The target is a putative ssDNA binding protein.

Target sequence: MILSVTGHRPNKLGGYSIEAYSKLLVLATDQLSQLMPEKVLTGMALGWDTAIAEACFNLGIPFIACIPFRGQEKLWPQQSQDKYDNLVSNAAEVVIVSSGGYSASKMNKRNRYMVDNSDKVLALWDGTQGGTGNCVAYATIKNKTSINCYGDFKNV

Starting minibinder sequence: MAESEEEIERRLREAMRHFEEEFGSGEVTSEADFDEATEQYTDVIEQYRFLRDQARAARRAAQ

Predicted complex (target, then binder):
Amino acid sequence: MILSVTGHRPNKLGGYSIEAYSKLLVLATDQLSQLMPEKVLTGMALGWDTAIAEACFNLGIPFIACIPFRGQEKLWPQQSQDKYDNLVSNAAEVVIVSSGGYSASKMNKRNRYMVDNSDKVLALWDGTQGGTGNCVAYATIKNKTSINCYGDFKNV
Amino acid sequence: MAESEEEIERRLREAMRHFEEEFGSGEVTSEADFDEATEQYTDVIEQYRFLRDQARAARRAAQ
């Protein structure tokens, strides 16, 4: 089973502290240990995407870094860029979905690419409108099962 | 090495300016694209605000 992931950025997941990130890593590890996917597609955004990538590496599950355009991390603080570079270096494959620089449409195109190339979606979504909700809606249109672990996140 | 409070403030202003330029460009034309742009820039801005708050707290603790 090929799994893609979508989820909130850290500002909706308790913030940017080590403690907040540790909760995401625990949740990601637990979900992947239960699902045991053959490989995982992640967009490498901060938050859920990054925690999934780290959990995959720790569990020995191959992951594909699906990057919307070269330089997604360019504006981030240096320590965030360094973590991104390290995790991407651990990917089984790196896919750059679009050429050229930043645009929001390329972020959405990357999300559609991941759904189109997976069997199921693992979401960390509080149910509110936004990028995660849009990705889950696209998965439903494409008849891909979405698993939302937000209930489990609240118990970590 | 941790970034200085001054460097964090500079990077925060740069991120805000880049956000303003994108919304001024007319490239954001759909609700889904608006959601992605807003969320990405909010995340970048909040990352720098978190680092700034840490730097300020560390400076006060050292006084």

All structures here are computed, so every effect on binding is a prediction rather than a measurement.

The first mutant of the binder has tyrosine in place of Arg11, lysine in place of Ala32 and leucine in place of Glu39. Predicted affinity is far lower than for the starting design, which remains the baseline. Glu39 normally forms a salt bridge with target Arg9, which leucine cannot do, while Arg11 and the Ala32 backbone hydrogen-bond to target Trp76 and Asn108, respectively. The mutant has no reliable pose, so the cause is uncertain.

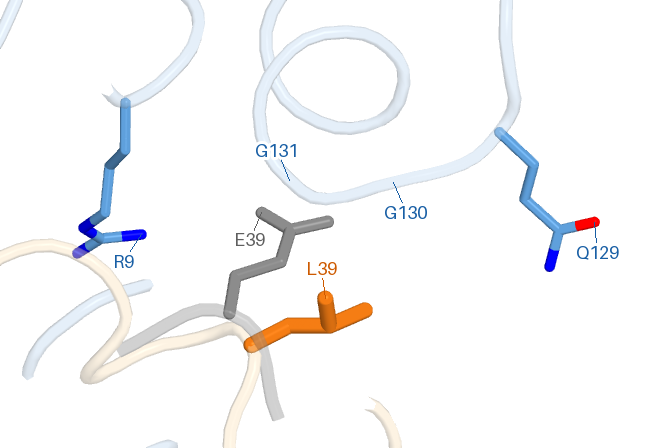
Leucine (orange) in place of Glu39 (gray), overlaid on the baseline pose, with target Arg9, Gly130 and Gly131 (blue). Here and below, any dashes link polar atoms that lie close in one sampled model; the text goes by what most predictions agree on, which may be fewer bonds.

With alanine in place of Glu46, on the binder's second helix, predicted affinity is about the same. Alanine still rests against target Tyr16, suggesting that this contact needs no charge. The baseline keeps glutamate.

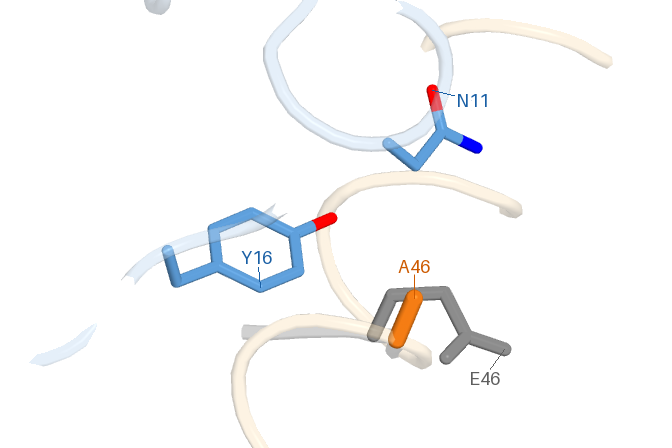
Alanine in place of Glu46, with target Asn11 and Tyr16.

Serine in place of Glu36, on the same helix, leaves predicted affinity essentially unchanged and is not kept. Glutamate's salt bridge to target Arg9 and contacts with target Met107 and Asn111 give way to a hydrogen bond with target Asn108. Binder Asp43 now pairs with that arginine, which may compensate.

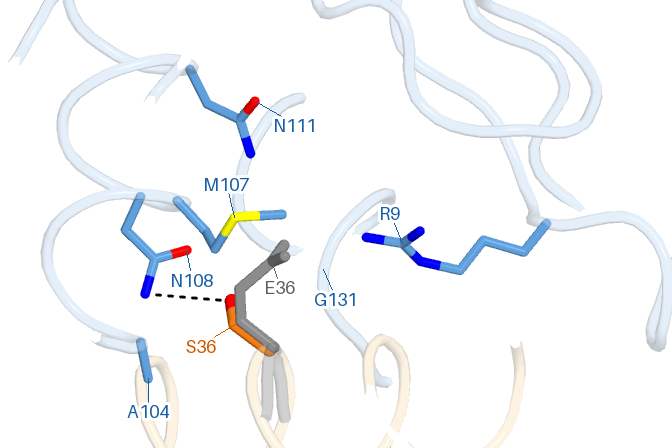
Serine in place of Glu36, with target Arg9, Met107, Asn108 and Asn111.

Asparagine in place of Glu31 makes little difference to predicted affinity, and the baseline stands. This second-helix glutamate only grazes target Gln129, and asparagine makes no lasting contact, so there seems little to lose.

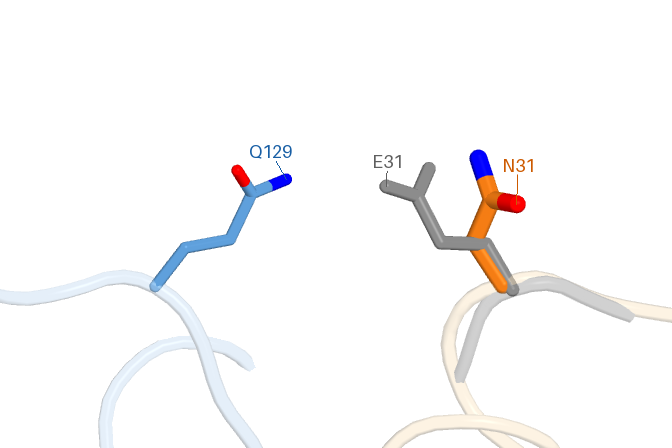
Asparagine in place of Glu31, with target Gln129.

Next come lysine in place of Asp33 and asparagine in place of Phe50. Predicted affinity is far lower, and both are discarded. In the baseline, Asp33 hydrogen-bonds to target Asn108, and Phe50 lies against target Tyr16 and Ser17. Reversing a charge and removing a ring could loosen both ends of the second helix, but the mutant cannot be placed with confidence.

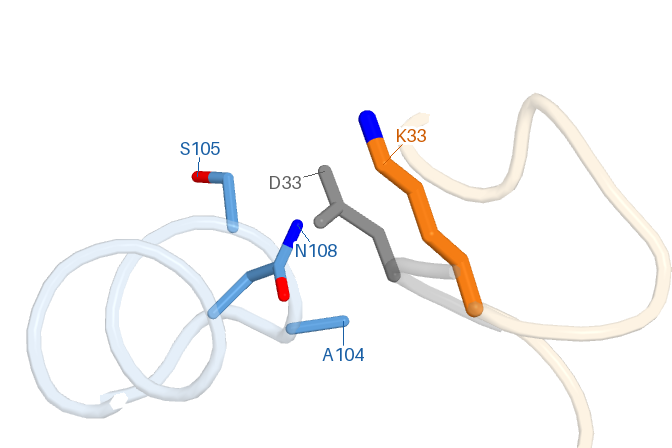
Lysine in place of Asp33, with target Ala104, Ser105 and Asn108.

With isoleucine in place of both Glu36 and Val44, predicted affinity holds steady, and neither is adopted. Ile36 trades glutamate's polar bonds for packing against target Ala104, Met107 and Asn108, while the larger Ile44 reaches target Trp76 as well as Leu75. As with serine, the salt bridge from position 36 appears dispensable.

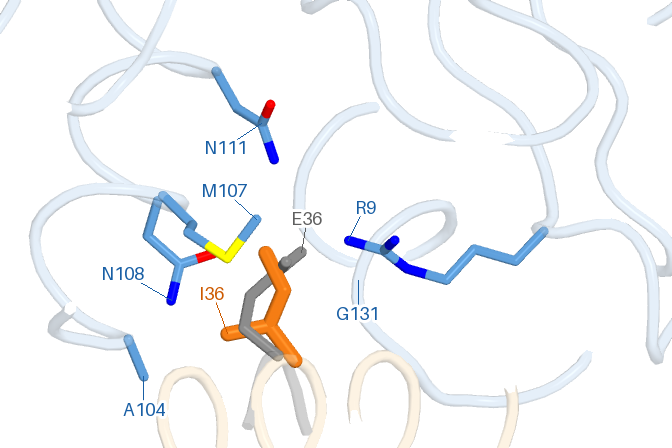
Isoleucine in place of Glu36, with target Arg9, Ala104, Met107 and Asn108.

Isoleucine in place of His18, tryptophan in place of Glu39 and leucine in place of Tyr48 give far lower predicted affinity and are dropped. In the baseline, His18 touches target Leu75, and Tyr48 hydrogen-bonds to the target backbone at Leu75 and Trp76. Leucine lacks that hydroxyl, and tryptophan puts bulk where an acid meets target Arg9. Either could matter, though no dependable pose emerges to confirm it.

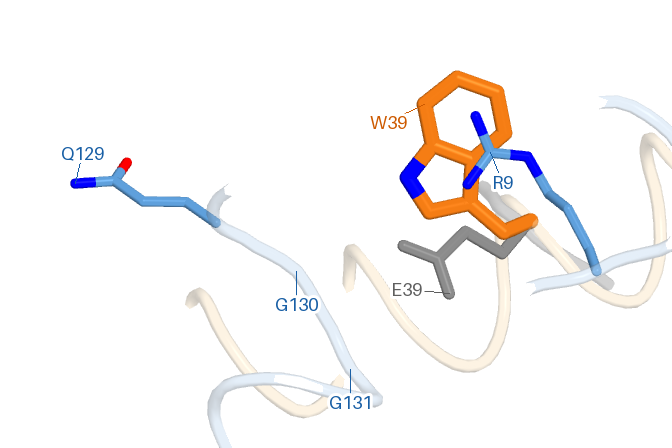
Tryptophan in place of Glu39, with target Arg9, Gly130 and Gly131.

Another mutant combines tyrosine in place of Asp33, phenylalanine in place of Tyr41 and threonine in place of Tyr48. Its predicted affinity is far lower, so the baseline stays. Threonine is probably too short to reproduce Tyr48's bonds, and the other substitutions alter side chains facing target Asn108 and Tyr102. The new contacts are unknown because the pose is unresolved.

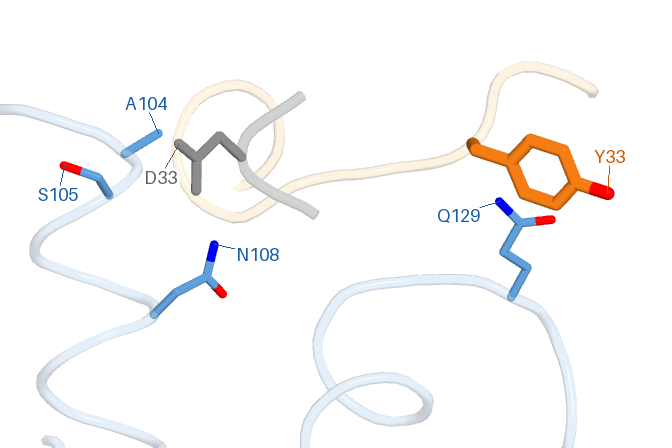
Tyrosine in place of Asp33, overlaid on the baseline pose, with target Ala104, Ser105 and Asn108.

For lysine in place of Glu39 with glutamine in place of Thr42, predicted affinity is far lower, and the pair is rejected. Thr42 only brushes target Asn11, whereas Glu39 pairs with target Arg9. Repulsion between lysine and that arginine is plausible, but there is no trustworthy pose to inspect.

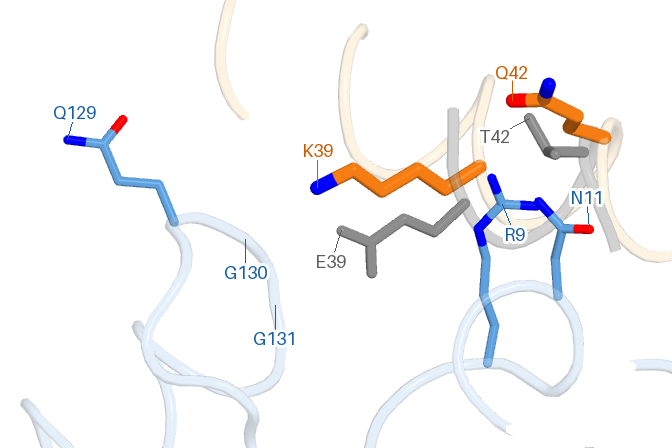
Lysine in place of Glu39 and glutamine in place of Thr42, with target Arg9 and Asn11.

Valine in place of Glu22, on the first helix, gives higher predicted affinity and enters the baseline. Both side chains lean on target Tyr102, but a compact nonpolar group probably suits the aromatic ring better than a carboxylate does. Binder His18 also gains contact with that tyrosine.

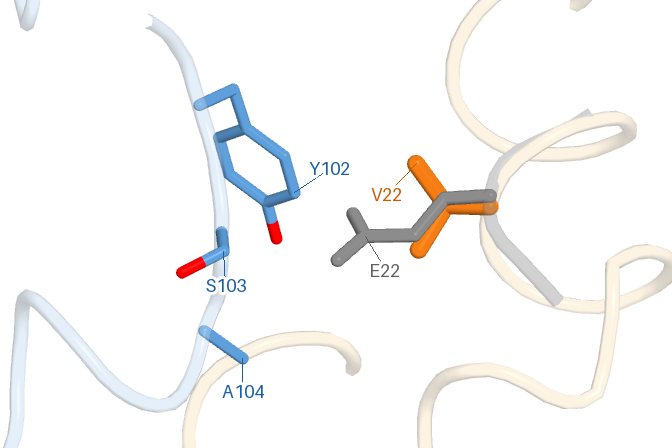
Valine in place of Glu22, with target Tyr102, Ser103 and Ala104.

On this baseline, arginine in place of His18, phenylalanine in place of Tyr48 and methionine in place of Phe50 make predicted affinity far lower, and none is retained. Phe48 still sits against target Trp76 and Pro77 but, without a hydroxyl, loses the hydrogen bonds to the target backbone. Arg18 loses touch with target Tyr102, and Met50 with target Ser17. Any of these losses may contribute.

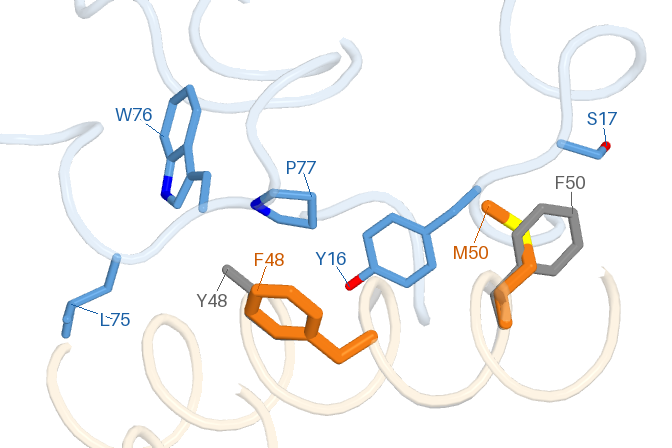
Phenylalanine in place of Tyr48 and methionine in place of Phe50, with target Tyr16, Leu75, Trp76 and Pro77.

Threonine in place of Ala32 is tried with aspartate in place of Glu36 and tyrosine in place of Asp43. Predicted affinity comes out far lower, leaving the baseline intact. Tyr43 gains contacts with target Leu46 and Trp76, but the shorter Asp36 no longer bridges to target Arg9, and binder residues 32, 33 and 35 lose hydrogen bonds to target Asn108 or Asn134. Losing the bridge from position 36 may cost more when Asp43 cannot step in.

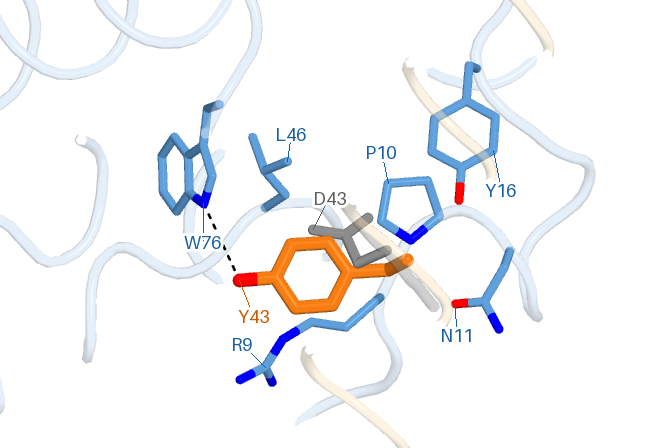
Tyrosine in place of Asp43, with target Arg9, Tyr16, Leu46 and Trp76.

With phenylalanine in place of His18 and histidine in place of Gln47, predicted affinity is higher, and both join Val22 in the baseline. Phe18 keeps the contacts with target Leu75 and Tyr102, which may prefer its less polar ring. His47 stays against target Tyr16 and Pro77 but gives up contact with target Leu46 and a hydrogen bond to target Ser80. Neither substitution can be credited alone.

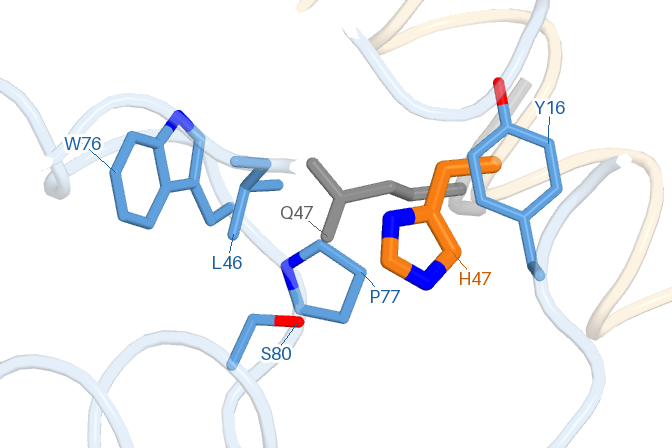
Histidine in place of Gln47, with target Tyr16, Leu46, Pro77 and Ser80.

Arginine in place of Glu31 leaves predicted affinity level and is not carried forward. In this baseline Glu31 hydrogen-bonds to target Gln129, which arginine merely skims, so that bond seems to add little.

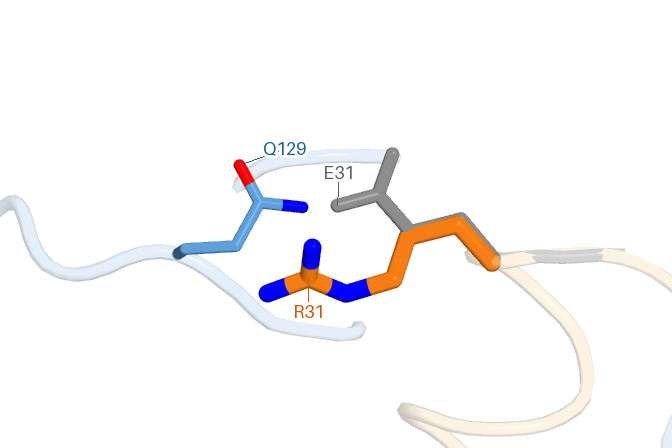
Arginine in place of Glu31, with target Gln129.

A mutant with methionine in place of Glu3 and aspartate in place of both Glu39 and Gln40 has higher predicted affinity and becomes the baseline. Asp39 keeps the hydrogen bond to the backbone of target Gly131 but loses the salt bridge to target Arg9. Binder Asp40 and Asp43 now pair with that arginine, and Asp40 preserves glutamine's hydrogen bond to target Tyr102. Met3, in a loop, settles against target Pro77. The gain could come from the rearranged charges, the new packing or both.

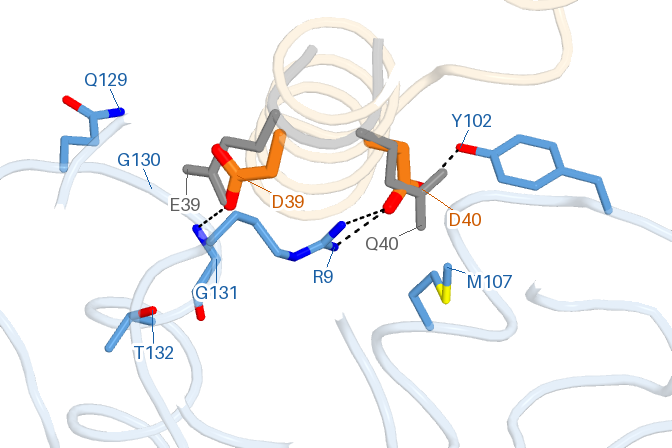
Aspartate in place of both Gln40 and Glu39, with target Arg9, Tyr102 and Gly131.

When arginine in place of Glu31 is tried on this baseline, predicted affinity scarcely moves. The hydrogen bond to target Gln129 again fades to a glancing contact at no evident cost, and glutamate stays.

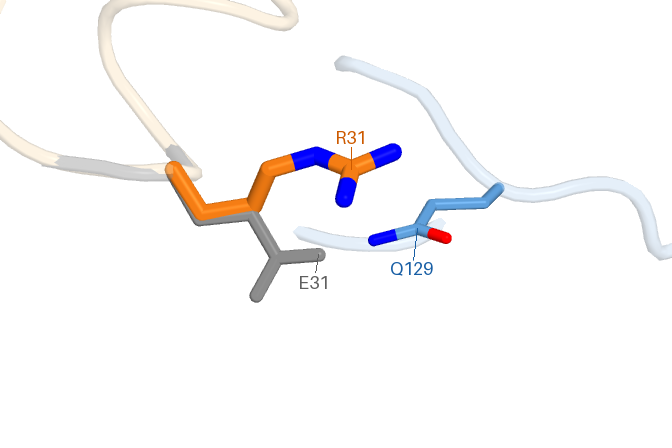
Arginine in place of Glu31, with target Gln129.

The best design overall carries Met3, Phe18, Val22, Asp39, Asp40 and His47, and its predicted affinity is far higher than that of the starting design.

Final sequence: MAMSEEEIERRLREAMRFFEEVFGSGEVTSEADFDEATDDYTDVIEHYRFLRDQARAARRAAQ

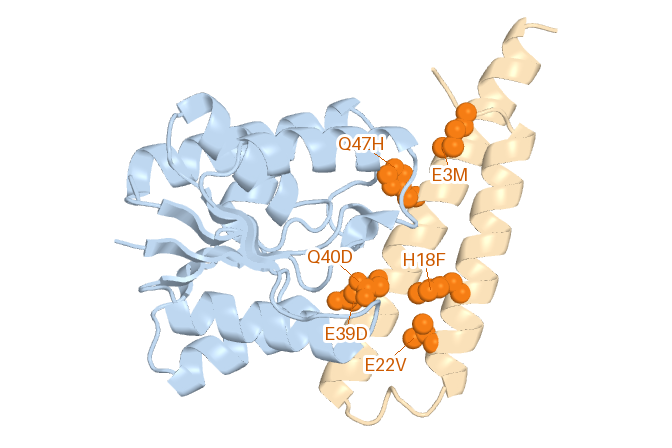
The final complex, with the target in pale blue, the binder in pale orange and the substituted side chains as orange spheres.

Against this target, the predictions favor a cluster of acids on the binder's second helix, facing target Arg9. Binder Glu36, Asp40 and Asp43 form the salt bridges, while Asp39 holds the target backbone at Gly131. Which acid meets the arginine appears flexible, and position 36 tolerates serine or isoleucine. On the first helix, the predictions favor nonpolar side chains against target Tyr102: valine at 22, the only gain isolated to one substitution, and possibly phenylalanine at 18. Binder Tyr48 supplies a ring and a hydroxyl for target Leu75 to Pro77, His47 and Phe50 set rings against target Tyr16, and Asp33 and Asp35 hydrogen-bond to target Asn108 and Asn134. Binder positions 31 and 46 seem permissive.

The predictions argue against a nonacidic residue at binder position 39 and against replacing Asp33, Asp43, Tyr48 or Phe50. Every mutant with such a substitution has far lower predicted affinity, although each also carries other changes, so the individual costs remain inferences.